The target is a Transposase IS200-like domain-containing protein from Bacteroidota.

Target sequence: MSEKYKIRSKAHMYFVTSTIVGWIDLFTRTVYREILVDSFRYAQQKKGLNVYAWVIMTNHFHAILSNEVEPLNKTLQHLKAHTSKELVNAVKSVKESRRDWLLDKFSFEAQRTQRGKKYKVWQDGLHPIELAYHDNNWIDQKLTYIHANPVKAGFVSEPEHYLYSSAIDYAGGKGLLDVEVIL
Starting binder sequence: SSDSEDAYIRHLAKRFGASDPETQEEIAQLLRQLIEALKNGDVESAVEYLRRLRKKTGKIDADSILQLVFASSDMDDEAIIALFREVLEEAEQ

This is the structural model for those sequences.
């Protein structure tokens, strides 16, 4: 029987959410989801990113992350900058019926926030929220929350049936990212 | 969760309230009220607290409040997003 004060990870774990500007459902298409997956994978392989849980929804992602090699904020800033560029490039280059509309929205958001970029893809305000090492209920709550999202949204009947989350790793399989299963 | 949640609430309050401790405390209290309303399923109160926060912090800072809400509530993502869209779209009229 686990005690409520058991330390389940030595790493400082953070709950992270990032959302596409204008609440745009960019990630309904696989090509855009794969850009985000590739960028997480790169950060795991090259930047010291650890992934404990993740899900990509239609206009946002949630993750539980750590980084013991560099500050997590630095990793996330680079990931968001890289994915912004790759997502815009994909919108311009793939067969995309929403192309002009998407680029207009991203351009409007960039002008409105006056950041000096031509396009803005991610909403501002991403600040990782630490899941305290002794708060096992909060950690369990966010794990369950992340994996339940696709079921509650009606995408799948069981969490592990959704390809773009860590639910399959927690069910004993192997998903798209290297997940450090908590338990 | 209350320790890490409160630390983030105070972080946001300092950022939004600039150098004014009275404004910082008002923002911190509104954030706590918003979270409590959402945990209790009191959407109407949550909308009102979010409106007050938007007026004090401006549109740009709504994204940081959204991050807090996702971290602090088990409410469905679509419901949270709909609530934030309602408040932000009101501001553009």
């Amino acid at each position: 029987m686990s005690e409520k004060y058991k330390i389940r990870s030595k790493a400082h774990m953070y709950f992270v959410t990032s959302t596409i500007v204008g609440w745009i459902d960019l990630f309904t298409r696989t090509v855009y989801r794969e850009i985000l997956v590739d960028s997480f994978r790169y950060a795991q392989q090259k930047k010291g990113l650890n992934v404990y849980a993740w899900v990509i929804m239609t206009n946002h992602f949630h993750a539980i992350l750590s980084n013991e090699v560099e500050p997590l904020n630095k990793t996330l800033q680079h990931l968001k900058a890289h994915t912004s560029k790759e997502l815009v490039n994909a919108v311009k280059s793939v067969k995309e019926s929403r192309r002009d509309w998407l680029l207009d929205k991203f351009s409007f958001e960039a002008q409105r926030t006056q950041r000096g970029k031509k396009y803005k893809v991610w909403q501002d305000g991403l600040h990782p929220i630490e899941l305290a090492y002794h708060d096992n209920n909060w950690i369990d709550q966010k794990l369950t929350y992340i994996h339940a999202n696709p079921v509650k949204a009606g995408f799948v009947s069981e969490p592990e049936h959704y390809l773009y989350s860590s639910a399959i790793d927690y069910a004993g399989g192997k998903g798209l990212l290297d997940v450090e299963v908590i338990l | 969760s209350s320790d890490s949640e409160d630390a983030y609430i105070r972080h946001l309050a300092k950022r939004f309230g600039a150098s004014d401790p009275e404004t910082q405390e008002e923002i911190a209290q509104l954030l706590r009220q918003l979270i409590e309303a959402l945990k209790n399923g009191d959407v109407e109160s949550a909308v009102e607290y979010l409106r007050r926060l938007r007026k004090k912090t401006g549109k740009i800072d709504a994204d940081s409040i959204l991050q807090l809400v996702f971290a602090s509530s088990d409410m469905d993502d679509e419901a949270i997003i709909a609530l934030f869209r309602e408040v932000l779209e009101e501001a553009e009229q």

The structures and binding effects reported here, however plausible, are computed, not measured.

The first candidate carried K59Y + Q67A, both in helix 4 of the binder. K59 had no steady contact with the target. Q67 hydrogen-bonded through its side chain to the backbone of target F15, T17 and H127, and packed against V16, T17, H127 and I129. In the K59Y + Q67A variant, the predicted interaction with the target was preserved, so the start remained the best design so far. Y59 still met nothing steadily, and A67 kept only light contact with H127 and I129. The lost hydrogen bonds should have cost something, so the contacts do not explain the result.

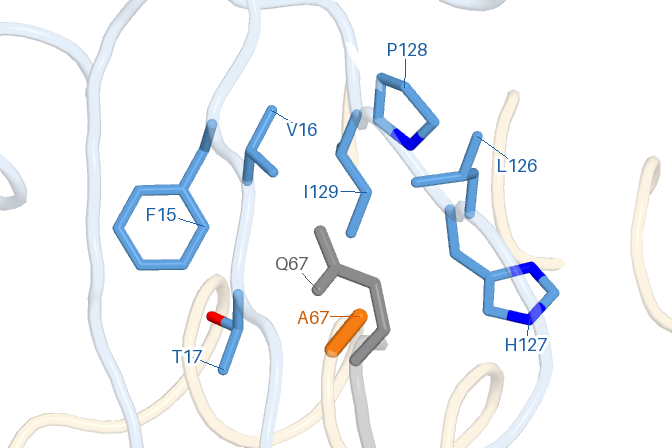
Q67A in the binder, old side chain gray and new one orange, with target residues including T17, H127 and I129 in blue. In every panel, a dashed line is a polar contact in that particular model; the description keeps to bonds found in a majority of the models.

Next came S2G + R15Y + S64T. In helix 1, S2 lightly touched target D135 and R15 hydrogen-bonded to target H127; in helix 4, S64 lightly touched H127. Adding S2G + R15Y + S64T to the binder was predicted to make binding weaker, and the start was kept. G2 had no steady contact, while Y15 and T64 both packed on H127. Y8 and H11 of the binder gained hydrogen bonds to H127, and D63 gained one to the backbone of T19, but Q67 lost its bond to F15 and D74 its bond to Q141. Trading R15's polar contact for an aromatic one may have hurt, though three replacements came together.

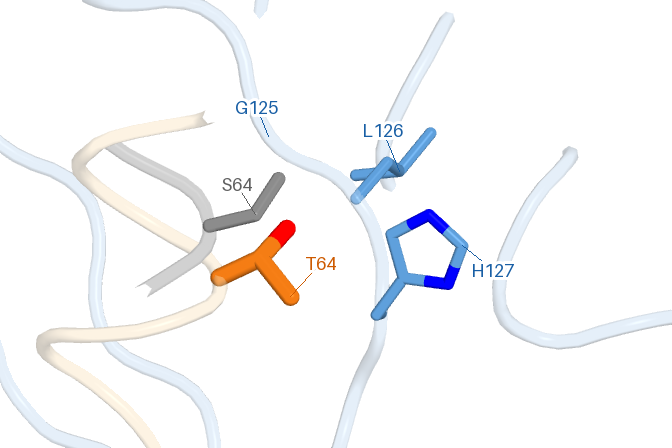
S64T in the binder, beside target G125, L126 and H127.

M75L + I81M was then tried on the start. M75, in the loop before helix 5, made slight contact with target Y145; I81, in helix 5, packed on target W23. As a result of M75L + I81M, predicted affinity decreased sharply, and neither replacement was kept. The modelled complex was too uncertain to read new contacts from. Both swaps exchanged one hydrophobic side chain for another, so polarity does not account for the drop.

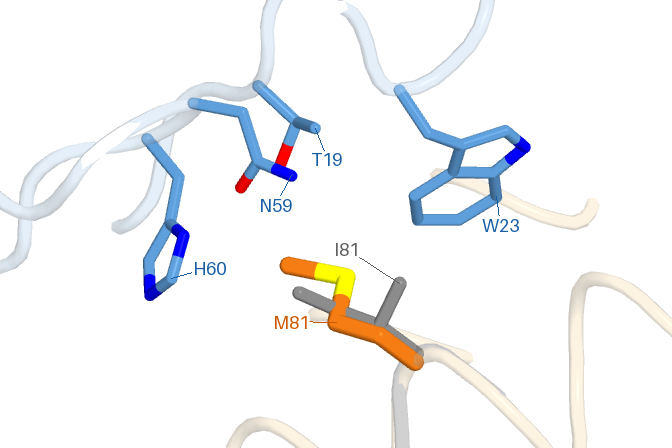
I81M in the binder, beside target T19, W23, N59 and H60.

S4N + F70Y followed. S4, in helix 1, hydrogen-bonded to the backbone of target E130 and packed on W138. F70, in helix 4, packed on target F15, T17 and H62, while its backbone hydrogen-bonded to K142. The S4N + F70Y variant was built from the best design so far; toward the target, it was predicted to be the weaker binder, and the start stood. No reliable placement was available for either new residue. One possibility is that tyrosine's added hydroxyl suited the pocket around F15 poorly.

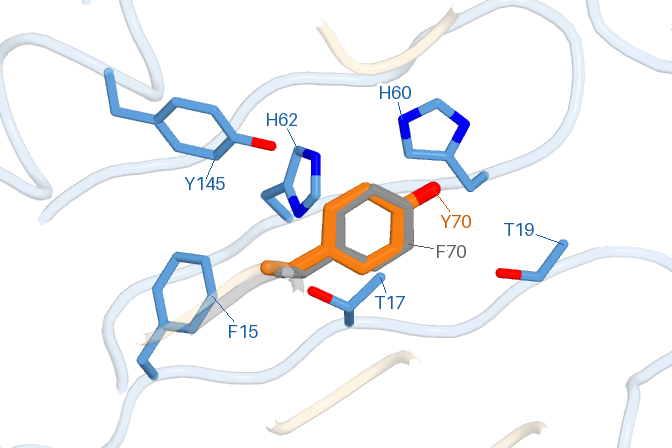
F70Y in the binder, beside target residues including F15, T17, H62 and Y145.

Position 70 changed again in L68Q + F70M. L68, also in helix 4, only grazed target I129; F70 had the contacts just described. Mutant: L68Q + F70M; predicted classification: strongly affinity-reducing. The start was retained. Again the model gave no dependable view of the new contacts. Methionine is hydrophobic but not aromatic, so loss of the ring is a plausible cause, as is the polar glutamine at 68.

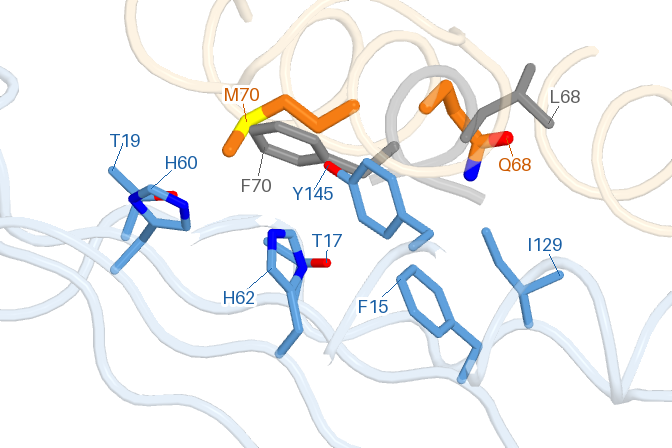
F70M and L68Q in the binder, beside target residues including F15, H62, I129 and Y145.

The next candidate was D63E + S73T. D63, in helix 4, packed on target Q123 and D124 and hydrogen-bonded to the backbone of D124. S73, in the loop after that helix, made a backbone hydrogen bond to K142. In this model, D63E + S73T appeared to leave the binder better at binding the target, and both replacements were carried forward. E63 kept its hydrogen bond to D124 and packed on Q123 and G125; T73 kept the backbone bond to K142. D74 lost its hydrogen bond to Q141. The longer acidic side chain at 63 may reach this loop better, though S73T could have contributed.

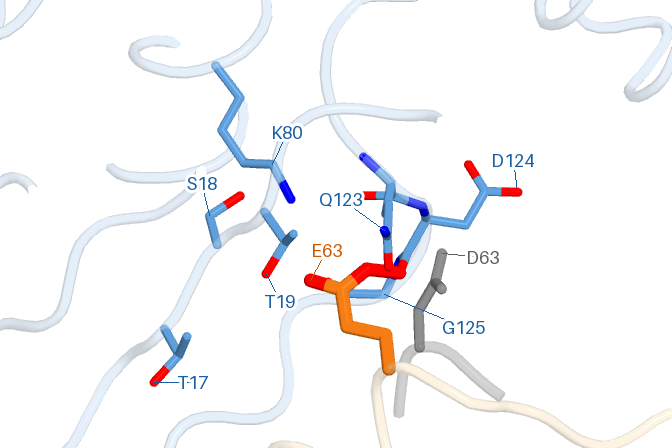
D63E in the binder, beside target residues including T19, Q123, D124 and G125.

On that design, Y8V + L88D was introduced. Y8, in helix 1, packed on target H127 and I129; L88, in helix 5, lightly touched W23. In the Y8V + L88D variant, the predicted interaction with the target was strengthened, and the pair was carried forward. V8 packed on I129 alone, while D88 hydrogen-bonded to W23. E63 gained hydrogen bonds to T19, at its side chain and backbone, and F70 now packed on Y145. S4 lost its bond to E130, and Q67 lost those to F15 and T17's side chain. The new polar contact with W23 may have helped, since tryptophan can hydrogen-bond as well as pack.

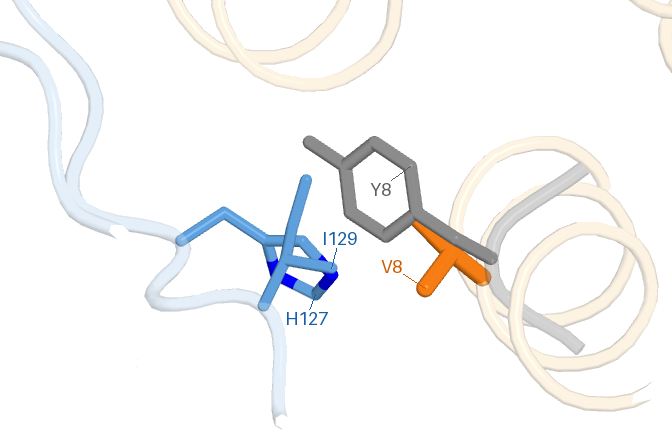
Y8V in the binder, beside target H127 and I129.

D61E + S72L came next, both in helix 4. D61 had slight contact with target D124 and G125, and S72 had none that held. Adding D61E + S72L to the binder was predicted to make binding tighter, and both were carried forward. L72 packed on target W138, whereas E61 only brushed H127. E63 lost its bonds to T19, and Q67 its packing on H127. A likely contributor is the new hydrophobic contact between L72 and the large aromatic W138.

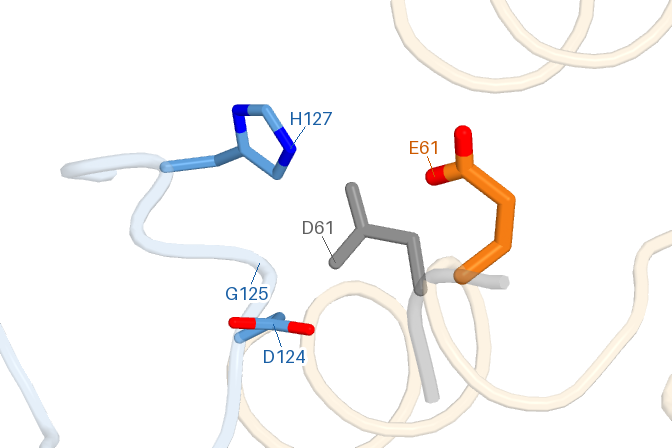
D61E in the binder, beside target D124, G125 and H127.

Q67W + F70H + E78M was tested on this improved design. Q67 hydrogen-bonded to the backbone of target T17, G125 and H127 and packed on T17. F70 packed on F15, T17, H62 and Y145, with its backbone bonded to K142. E78, in helix 5, lightly touched A153. As a result of Q67W + F70H + E78M, predicted affinity decreased sharply, and the best design so far was unchanged. The new contacts could not be read with confidence. Tryptophan is far bulkier than glutamine, and histidine more polar than phenylalanine; either might have been at fault.

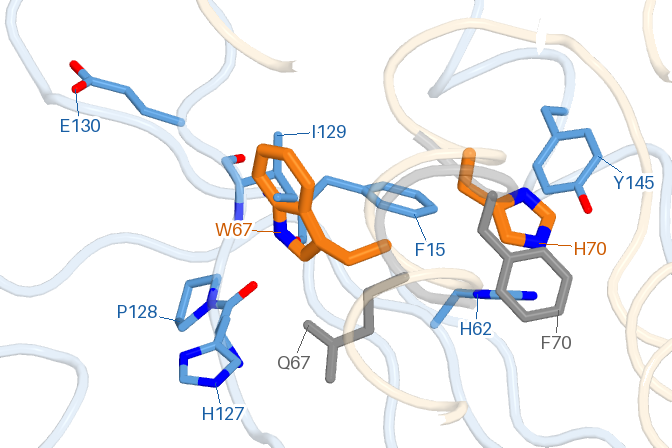
F70H and Q67W in the binder, laid onto the earlier design's pose, beside target residues including F15, H62, H127 and Y145.

The next candidate held K59A + D77N + I81V. K59 sat near target R112, a like charge. D77, in helix 5, hydrogen-bonded to H60, H62, Y145 and N149 and packed on H60, H62 and N149. I81 packed on W23 and H60. The K59A + D77N + I81V variant was built from the best design so far; toward the target, it was predicted to be the weaker binder, and it was set aside. N77 kept all four hydrogen bonds but packed only on N149; V81 kept W23 but lost H60; A59 touched nothing steadily. E63 regained its bonds to T19. Losing aspartate's negative charge beside two histidines may have mattered.

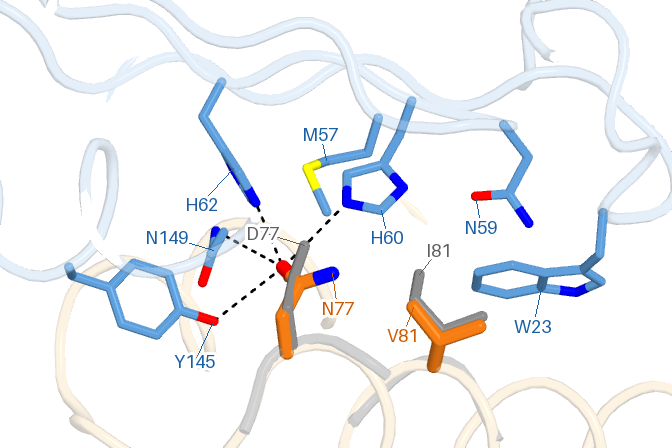
D77N and I81V in the binder, beside target residues including W23, H60, H62, Y145 and N149.

A71L + D77S + D88T revisited position 77. A71, in helix 4, packed on target F15 and I129 and made a backbone hydrogen bond to W138. D77 had the contacts given above, and D88 hydrogen-bonded to and packed on W23. Mutant: A71L + D77S + D88T; predicted classification: affinity-reducing. The previous best stood. L71 packed on I129, W138 and K142, its backbone now bonded to K142. S77 kept H60 and H62, with a backbone bond to N149, but lost Y145, and T88 hardly met W23. S1, E5 and V8 picked up contacts around D135 and W138, while Q67 no longer packed on T17. Replacing two aspartates with shorter or uncharged polar residues may have weakened these polar contacts.

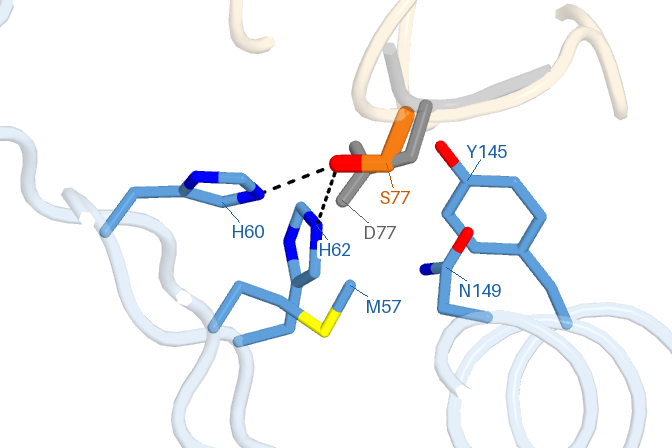
D77S in the binder, beside target M57, H60, H62, Y145 and N149.

R15L + D76N + F84N was next. R15 hydrogen-bonded to target H127, D76 in the loop before helix 5 lightly touched K152, and F84 in helix 5 packed on W23. In this model, R15L + D76N + F84N appeared to leave the binder far worse at binding the target, and the best design so far was kept. The modelled contacts were too uncertain to interpret. Putting polar asparagine where an aromatic ring had met W23 is one plausible cause.

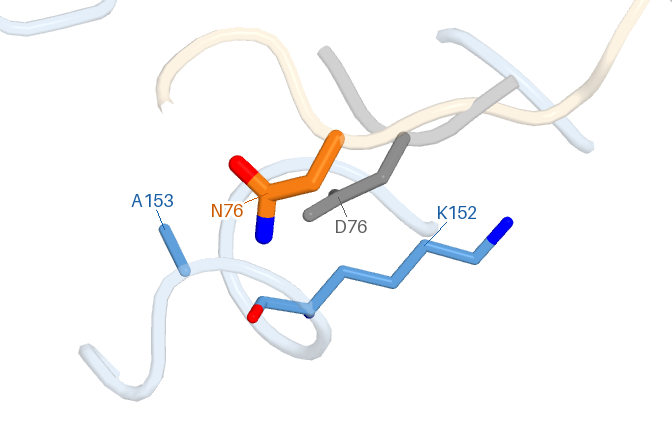
D76N in the binder, beside target K152 and A153.

S2E + S4I then changed two positions in helix 1. S2 had no steady target contact, and S4 packed on W138. In the S2E + S4I variant, the predicted interaction with the target was preserved, and the pair was not carried forward. E2 still touched nothing steadily, but I4 packed on A132, D135 and W138. The contacts do not show why this wider packing brought no gain.

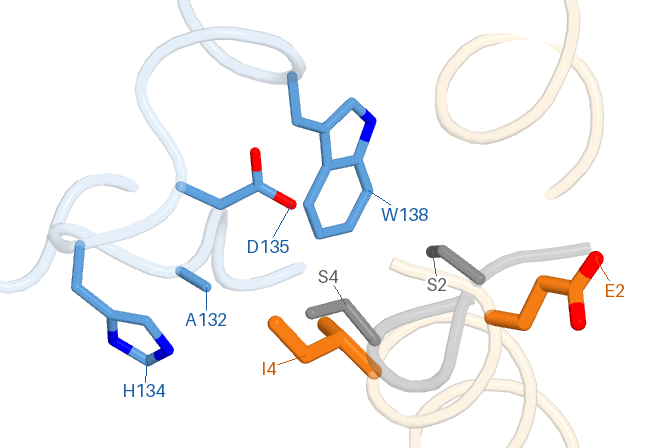
S4I and S2E in the binder, beside target A132, H134, D135 and W138.

With E61Q + F84L, position 84 changed again. E61 lightly touched target H127, and F84 packed on W23. Adding E61Q + F84L to the binder was predicted to make binding much weaker, so neither was kept. Q61 lost its contact, while L84 still packed on W23. A62 also reached W23, E63 formed a salt bridge with K80, and F70 packed on I146, but L66 came away from W23, S4 from W138 and E63 from Q123. Leucine is hydrophobic but lacks the ring, which may be what W23 missed.

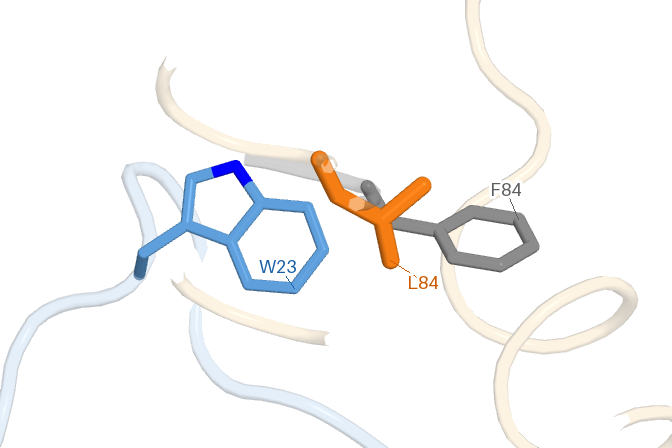
F84L in the binder, beside target W23.

S4I returned in S4I + L12F + M75V. S4 packed on target W138, L12 in helix 1 had no steady contact, and M75 lightly touched Y145. As a result of S4I + L12F + M75V, predicted affinity increased, and all three were carried forward. I4 packed on D135 and W138, F12 packed on H127 and I129, and V75 made a backbone hydrogen bond to Y145. E63 regained its bonds to T19 and E78 packed on A153, while V8 let go of I129. Since S4I had brought no gain alongside S2E, the new aromatic contact from F12 may have contributed, but it was not isolated.

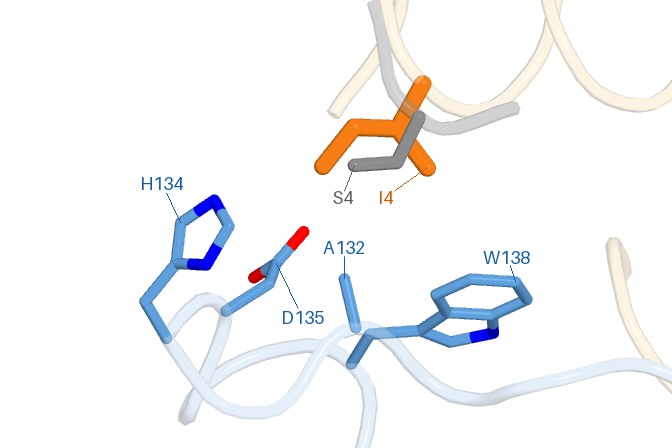
S4I in the binder, beside target A132, H134, D135 and W138.

On this design, A71P + F84S was tried. A71 packed on target F15 and I129 with a backbone hydrogen bond to W138, and F84 packed on W23. The A71P + F84S variant was built from the best design so far; toward the target, it was predicted to be by far the weaker binder, and it was dropped. Its contacts could not be placed reliably. Proline fits poorly within a helix, and serine is small and polar where W23 had met a ring; either could be responsible.

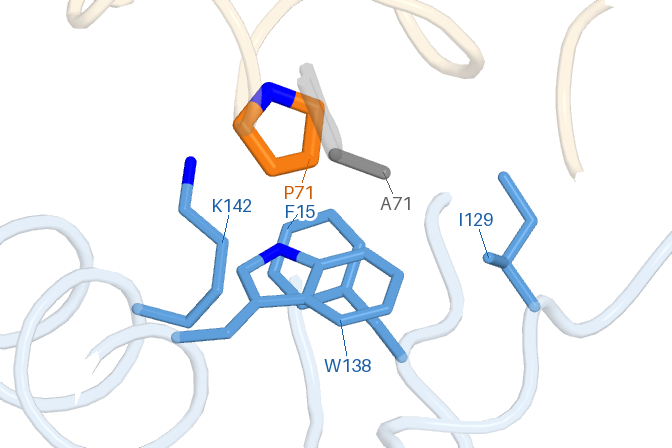
A71P in the binder, laid onto the earlier design's pose, beside target F15, I129, W138 and K142.

The next candidate combined Q67R + A71T. Q67 hydrogen-bonded to the backbone of target T17 and H127 and packed on both; A71 had the contacts just described. Mutant: Q67R + A71T; predicted classification: strongly affinity-reducing. The best design so far was unchanged. R67 hydrogen-bonded to the backbone of T17 and L126 and packed on T17 and G125, but lay close to K80. T71 packed on F15, I129 and W138, its backbone bonded to K142. F12 shifted from H127 to L126, and R15 lost H127 altogether. Repulsion between R67 and K80, both positive, is a likely contributor.

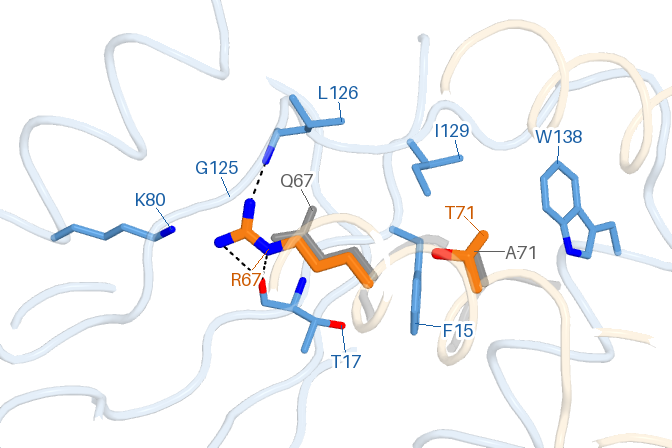
Q67R and A71T in the binder, beside target residues including T17, K80, G125, L126 and W138.

Q67R appeared again in Q67R + R85H. Q67 had the same contacts as before, and R85, in helix 5, packed on target W23. In this model, Q67R + R85H appeared to leave the binder much worse at binding the target, and it was not carried forward. No trustworthy contacts emerged for either new residue. Arginine's added bulk and charge at 67 remain a reasonable suspicion, but R85H changed too.

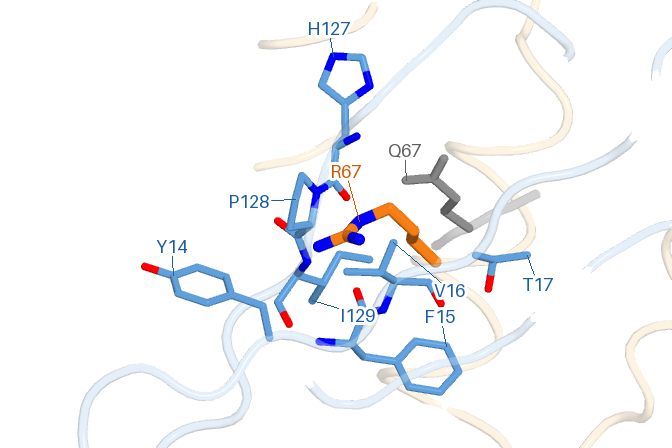
Q67R in the binder, laid onto the earlier design's pose, beside target residues including F15, T17, H127 and I129.

The overall best was therefore the S4I + L12F + M75V candidate, which also carried Y8V, D61E, D63E, S72L, S73T and L88D. It was predicted to bind far better than the start.

Final binder sequence: SSDIEDAVIRHFAKRFGASDPETQEEIAQLLRQLIEALKNGDVESAVEYLRRLRKKTGKIEAESILQLVFALTDVDDEAIIALFREVDEEAEQ

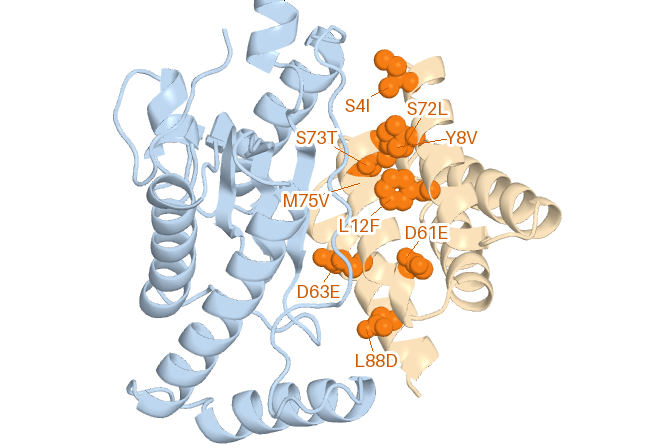
The whole final complex, target pale blue and binder pale orange, with side chains that differ from the start shown as orange spheres.

The predictions favor a binder that covers target W23 with hydrophobic side chains, L66, I81 and above all F84, with D88 adding a polar contact. Asparagine, leucine and serine at 84 all came in much weaker candidates, though never alone. Target W138 appears to welcome hydrophobic I4 and L72, and F12 suits H127 and I129. Around target F15, H62 and Y145, position 70 should stay phenylalanine: tyrosine, methionine and histidine all accompanied losses. Next to it, A71 is best left small, since leucine, threonine and proline all came in weaker candidates.

Polar positions matter too. D77 should keep its negative charge facing H60 and H62, as both asparagine and serine came with losses, and E63 suits the stretch from Q123 to G125, with T19 nearby. R15 is worth keeping for its hydrogen bond to H127. At 67, glutamine is a safe choice: alanine was tolerated alongside K59Y, but tryptophan and arginine came with large losses, and positive charge near K80 is best avoided. Because most replacements were tested together, these remain preferences for each position, not proven effects of single changes.